# Swapping residues in a minibinder against a bacterial amidohydrolase-related protein

The starting design is a 72-residue minibinder built from strands and helices, with no reliably predicted position on its target, a bacterial amidohydrolase-related domain-containing protein.

Target: MWKTAGDLGLIIELHIGSEYAAEASELASKYSEFTVLVDHMSEAKYGSGPEYCDVIRMSELENVYMKLSGLNHYADDAPFFESVAPFSRWVADAFGADRVVWGSGDPAIVDVHLEHWSEADRAKVKGDNLQKLLKF

Starting design: QYFLEMYIVPVSEDVITKIEELIRRIVKNSKDKMTVEAEIIFDGNRLIIRLRMSKDSLKLAIEIIQEIAKIL

This is the structural model for those sequences.
Amino acid sequence: MWKTAGDLGLIIELHIGSEYAAEASELASKYSEFTVLVDHMSEAKYGSGPEYCDVIRMSELENVYMKLSGLNHYADDAPFFESVAPFSRWVADAFGADRVVWGSGDPAIVDVHLEHWSEADRAKVKGDNLQKLLKF
Amino acid sequence: QYFLEMYIVPVSEDVITKIEELIRRIVKNSKDKMTVEAEIIFDGNRLIIRLRMSKDSLKLAIEIIQEIAKIL
């Protein structure tokens, strides 16, 4: 019969540098019924400065999710990457608990980076948000 | 490194075939302009399309999304 994008469950995952954030925002705005998931906090080391303000501004779009991931791209202090925590907190606070997902690795890292969030909000990041997106 | 992933659920065999043909055609037509690698995976219910591109171009991503929407 007829089909809509919502019936199809399309999710668009982007691994891009922050210099492309404005273009990604345009895509997400045009296709507001699709989910757009941005990887690795948009690789800030490629586009630090004004371009990263564009990444944070993407949080104004309800269909854009941020993946808290790629911490080893930012620092070497495994296993928790605490030196990155001020940055990941800024990103996570901008997007909010309903639109941040954990990328991979030990979920205890979420407890360190987002210690200022409730357990319920951290559970969203650890898996509940992605489970809802992928319908499993 | 830059890539596009798309997750399509649910999907029929007829739709899968059309999308595979589309992706192969787009990758072939793009290879003179950039390195494009495509992986298409069906896991029983979901079609996963993964594109890795040596150039970051959301215009190609937009084209692919638009053509897939016409098929679906």

All structures here are computed, and every outcome is a prediction made from the interface, not a measurement. Each variant is made from, and compared with, the best design so far, called the incumbent. Residues belong to the binder unless marked as the target's.

## F3E+M6L

Both swaps lie in the first strand, where F3 and M6 have no contacts that can be trusted. Under this variant, interaction with the target is predicted to be favoured, and it becomes the incumbent.

E3 forms a backbone-to-backbone hydrogen bond with target H15, while L6 packs against target L10 and I12. The binder seems to settle by pairing strand with strand and burying hydrophobic surface, though neither swap can be credited separately.

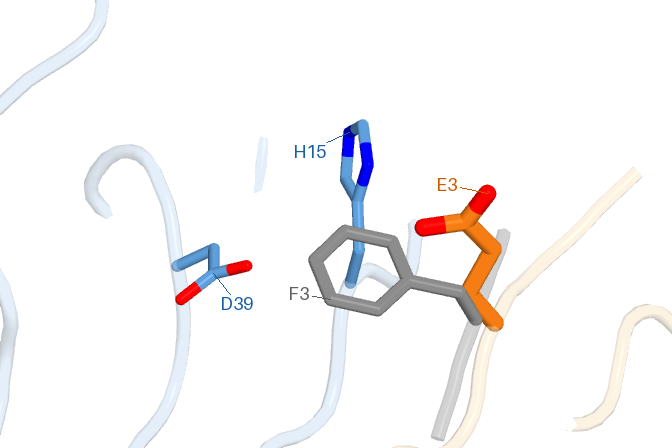
F3E near target H15 and D39, with the old side chain gray, the new one orange and target residues blue. These views use one predicted model apiece and draw its polar contacts as dashes; some don't hold up in repeat predictions, and the text doesn't count them.

## E5D+L6I

In the same strand, E5 pairs its backbone with target E13 despite their like charges, and L6 rests on target L10 and I12. Should E5D+L6I be made, recognition is expected to deteriorate, so the incumbent stays.

D5 keeps both the pairing and the charge conflict. I6 only grazes target I11, and I65 loses target Y31, although L4 and L58 gain target L14. Isoleucine, which branches nearer the backbone, may fit less well than leucine, but D5 could also contribute.

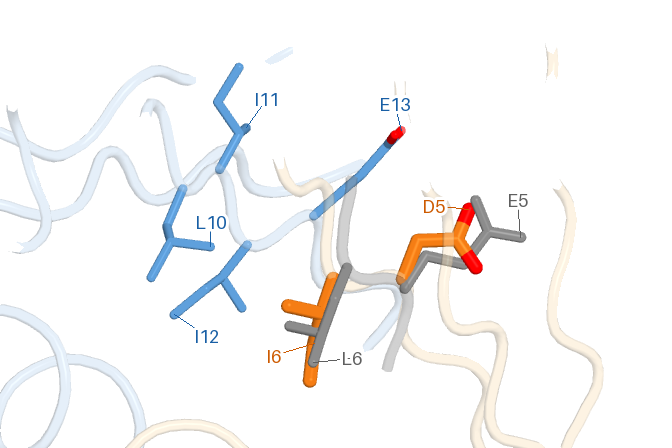
E5D+L6I beside target L10, I11, I12 and E13.

## I62V+I65M

In the second helix, I62 touches target L27, and I65 nestles among target I12, L27, Y31 and F34. From what the model says, I62V+I65M likely diminishes binding, and it is dropped.

The binder can no longer be placed with confidence. Shortening one side chain while lengthening its neighbour may spoil the fit of this helix face.

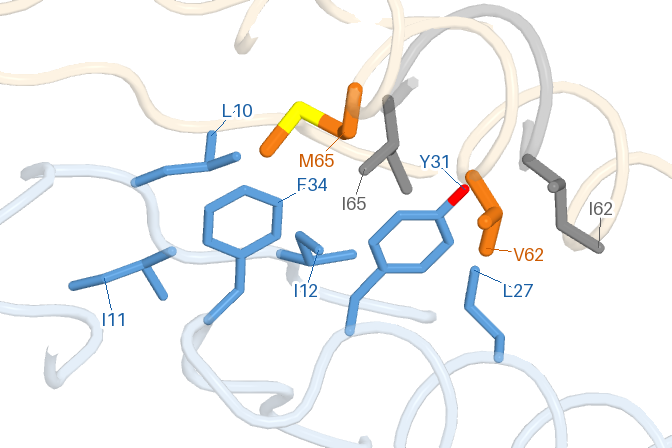
I62V+I65M laid onto the incumbent's pose, near target I12, L27, Y31 and F34.

## I65V

This swap trims a carbon from I65, the helix residue against target I12, L27, Y31 and F34. Under I65V, the predicted interaction is strongly favoured, making this the incumbent.

V65 keeps all those partners except target F34. L58 gains packing with target Y20, while Q66 loses a hydrogen bond to target Y31. A smaller hydrophobic side chain may let the helix seat more comfortably.

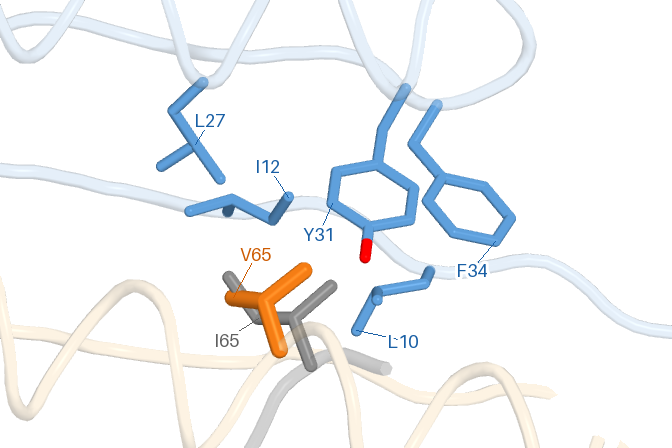
I65V among target L10, I12, L27, Y31 and F34.

## Y7H

Strand residue Y7 pairs its backbone with target I11, packs against that residue, and hydrogen-bonds to target E13. Should Y7H be made, modelled recognition deteriorates sharply, and the incumbent stands.

H7 retains only the backbone pairing. In this pose, the smaller ring apparently replaces neither tyrosine's packing nor its polar contact.

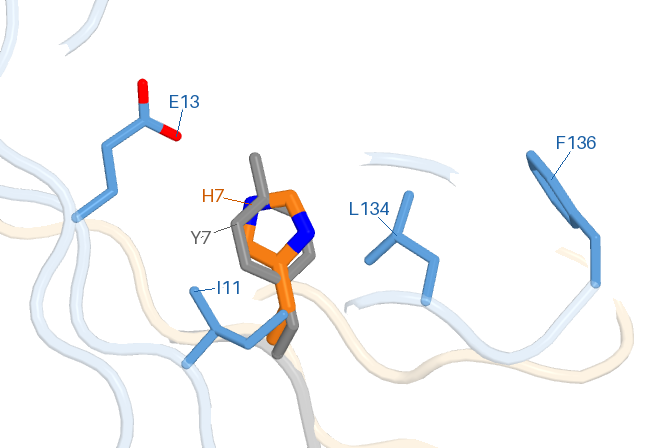
Y7H with target I11, E13, L134 and F136.

## E5Q

This swap neutralises E5, whose strand pairing holds it close to the negative target E13. The model suggests that E5Q likely weakens binding, so glutamate stays.

Q5 preserves the pairing and adds a hydrogen bond to target E13. That looks like better chemistry, and the contacts do not explain the result.

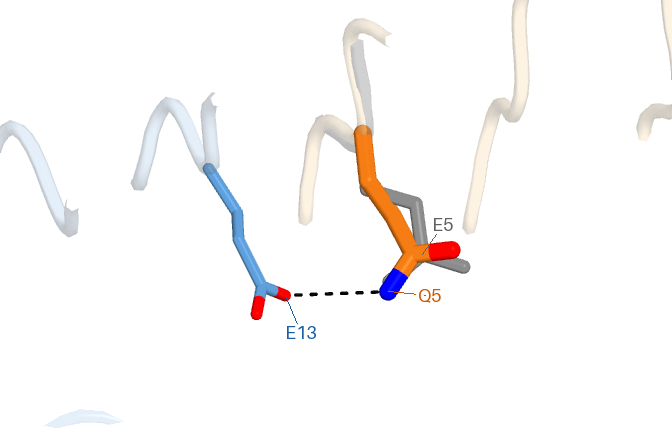
E5Q opposite target E13.

## D56Q+V65P

Loop residue D56 brushes target Y20, while helix residue V65 sits against target I12, L27 and Y31. Under D56Q+V65P, interaction is predicted to be heavily disfavoured, and neither swap is kept.

No dependable pose emerges. Proline lacks the backbone amide hydrogen that a helix needs, making distortion a plausible cause, although V65P is not tested alone.

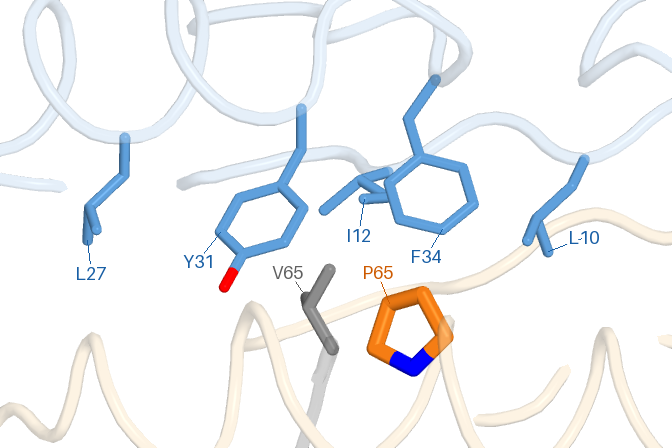
V65P with target I12, L27, Y31 and F34.

## V9K+L72M

Just beyond the first strand, V9 pairs its backbone with target G9 and contacts target F136. Terminal L72 leans on target L8. Should both swaps be made, recognition is expected to fall steeply, so the incumbent remains.

The binder's placement becomes uncertain. Lysine's charge may be unwelcome beside a hydrophobic ring, but its effect cannot be separated from that of L72M.

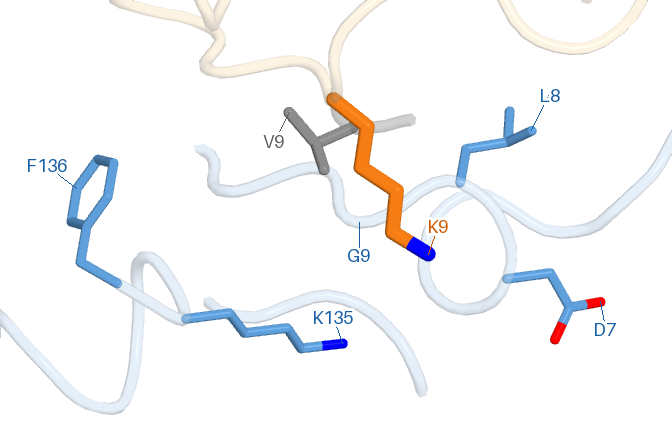
V9K near target L8, G9, K135 and F136.

## Y7H+I62D

Strand residue Y7 engages target I11 and E13, and helix residue I62 lies against target L27. According to the model, Y7H+I62D likely enhances binding, and both swaps enter the incumbent.

D62 forms a salt bridge with target K30, hydrogen-bonds with target Y31, and packs against both. H7 keeps the backbone pairing and here also bonds to target E13. Q1 gains a backbone hydrogen bond with target Y20, while V65 loses target L27.

Because Y7H alone fares far worse on the same background, the gain points to I62D, probably through its charged and polar contacts. Whether histidine beats tyrosine alongside D62 is untested.

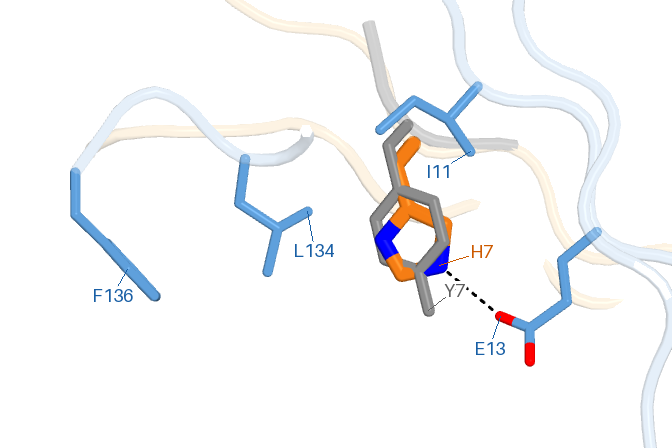
Y7H in the double swap, with target I11, E13, L134 and F136.

## A61Y+D62Y

On the helix, A61 makes marginal contact with target L27, and D62 bonds to target K30 and Y31. Under A61Y+D62Y, the computed interaction is strongly disfavoured, and the pair is discarded.

Y61 finds no stable partner. Y62 packs among target I12, L27, Y31 and F34, but aspartate's polar bonds vanish. Despite new packing elsewhere, Q1, K55 and L58 lose contacts with target Y20. Added bulk seems a poor substitute for these interactions.

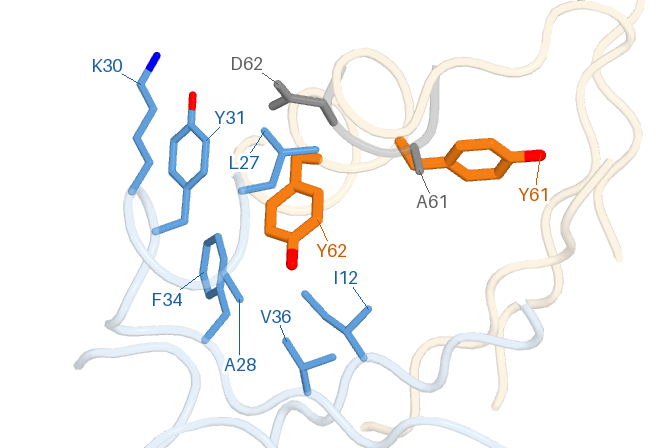
A61Y+D62Y near target I12, L27, K30, Y31 and F34.

## Y2F

This swap removes the hydroxyl from Y2, a strand residue resting on target I16 and Y20. Should Y2F be made, predicted recognition worsens, so tyrosine stays.

F2 keeps the same packing, yet Q1 loses its bond to target Y20, and L58 loses its bond to target E23 and its packing with target A24. The hydroxyl may help position the binder indirectly.

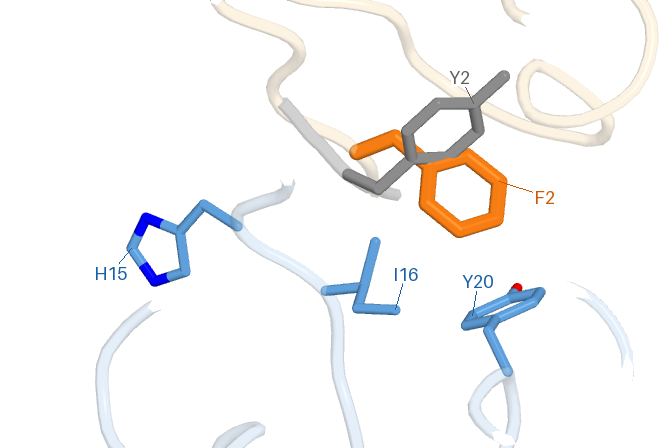
Y2F beside target H15, I16 and Y20.

## A69M+L72I

Late in the helix, A69 contacts target F34, while terminal L72 now only skims target K3 and L10. From what the model says, A69M+L72I likely has little effect on binding, and the incumbent is retained.

M69 reaches target Y31 as well as F34. I72 makes a backbone hydrogen bond with target K3 and packs against target L8, and R46 bonds to the backbone of target L134. These additions may be too peripheral to matter.

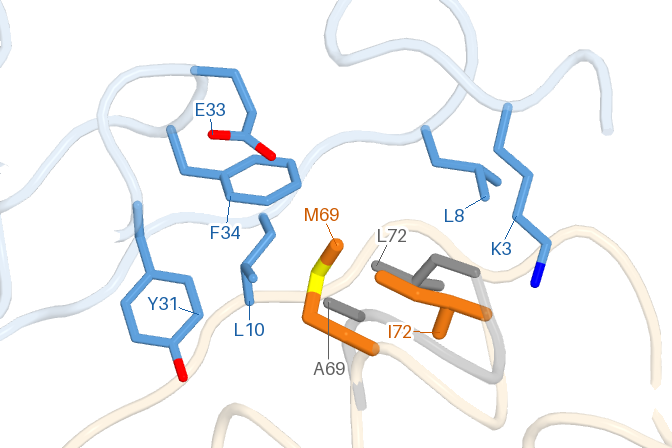
A69M+L72I with target K3, L8, L10, Y31 and F34.

## D62Q

Here a longer, neutral side chain replaces D62, the helix partner of target K30 and Y31. Under D62Q, interaction is expected to be greatly disfavoured, and aspartate stays.

Q62 merely packs against target L27, without the salt bridge or hydrogen bonds. This single swap supports the inference that a short, negative side chain suits the site.

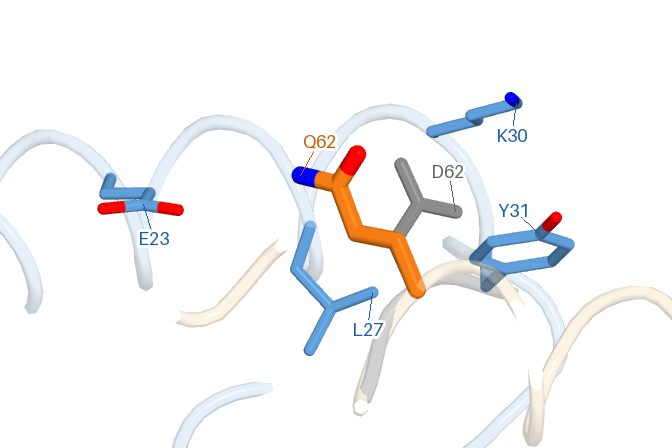
D62Q near target E23, L27, K30 and Y31.

## P10N

P10, in the loop after the first strand, has no persistent target contact. Should P10N be made, modelled recognition continues essentially unaltered, and the swap is not carried forward.

N10 lightly touches target D7, and V9 gains packing with target G9. Position 10 probably lies too near the interface's edge to contribute much.

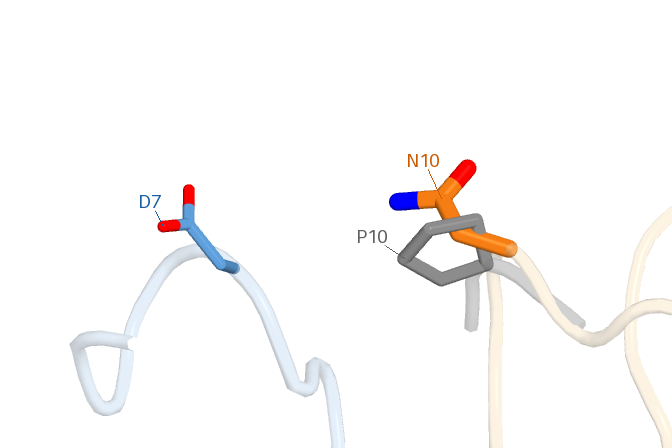
P10N beside target D7.

## D56M+L58M

In the loop before the second helix, D56 grazes target Y20 and E23. L58 packs against target Y20, E23 and A24, with a backbone hydrogen bond to that glutamate. The model indicates that D56M+L58M likely reduces binding, so the incumbent holds.

M56 covers target I16 and Y20, while M58 contacts target L14, E23, A24 and L27. Q1 and K55 lose their backbone hydrogen bonds with target Y20, and Y2 loses target I16. The new packing may displace more useful contacts.

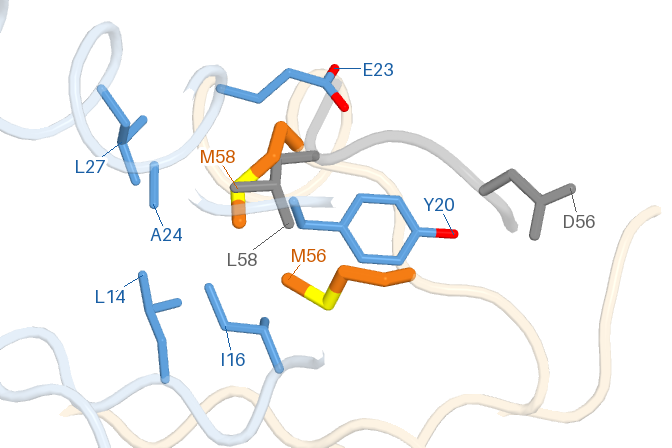
D56M+L58M among target L14, I16, Y20, E23, A24 and L27.

## D56T

This swap changes only D56, the loop residue in glancing contact with target Y20 and E23. Under D56T, interaction is predicted to be disfavoured, and the swap is set aside.

T56 packs against target Y20, which loses its contacts with Q1, K55 and L58. Although Y2 and D62 gain packing, crowding this target tyrosine seems costly, as in the methionine variant.

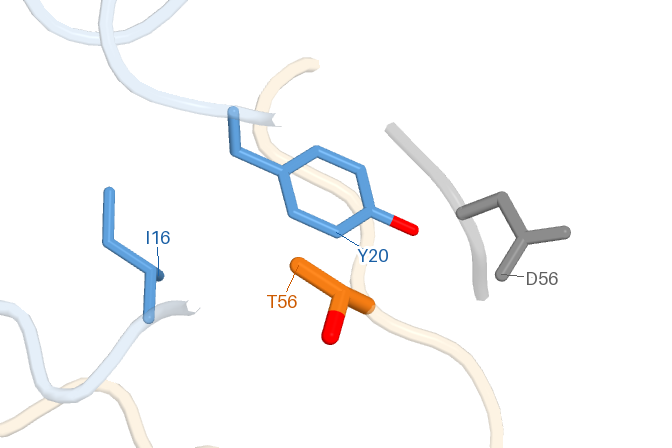
D56T near target I16 and Y20, with the old binder laid onto the new pose.

## F3E+M6L+Y7H+I62D+I65V

The best design overall carries these five swaps. Its interface is confidently modelled, and its predicted binding is far better than the starting design's.

Final design: QYELELHIVPVSEDVITKIEELIRRIVKNSKDKMTVEAEIIFDGNRLIIRLRMSKDSLKLADEIVQEIAKIL

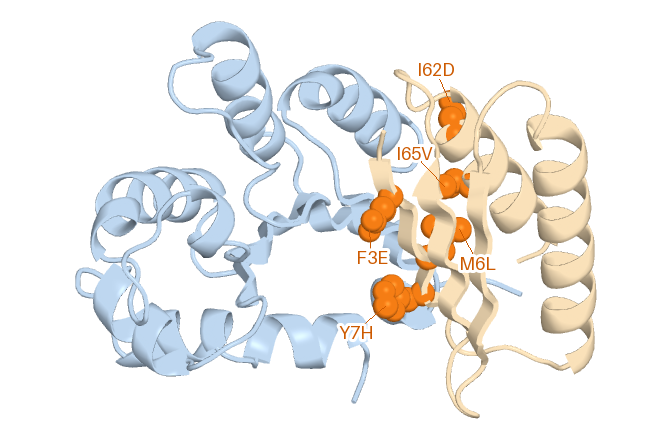
The final complex, with the target pale blue, the binder pale orange and the side chains that differ from the start as orange spheres.

## What this target wants from a binder

The predictions favour a paired strand supported by a helix. The backbones of E3, E5, H7 and V9 pair with target H15, E13, I11 and G9, respectively. Leucine at position 6 covers target L10 and I12, tyrosine is preferred to phenylalanine at 2, and glutamate to glutamine at 5.

On the helix, the predictions favour a compact valine at 65, against target I12 and Y31, and aspartate at 62, facing target K30 and Y31. Nearby, Q1, Y2, K55 and L58 gather around target Y20, an arrangement that seems best served when residue 56 stays in light contact.

They argue against neutralising D62, using histidine at 7 without that aspartate, and crowding target Y20. Proline at 65, lysine at 9 and bulky rings at 61 and 62 are also suspect, though seen only in paired swaps. Extra contacts alone do not ensure better predicted binding.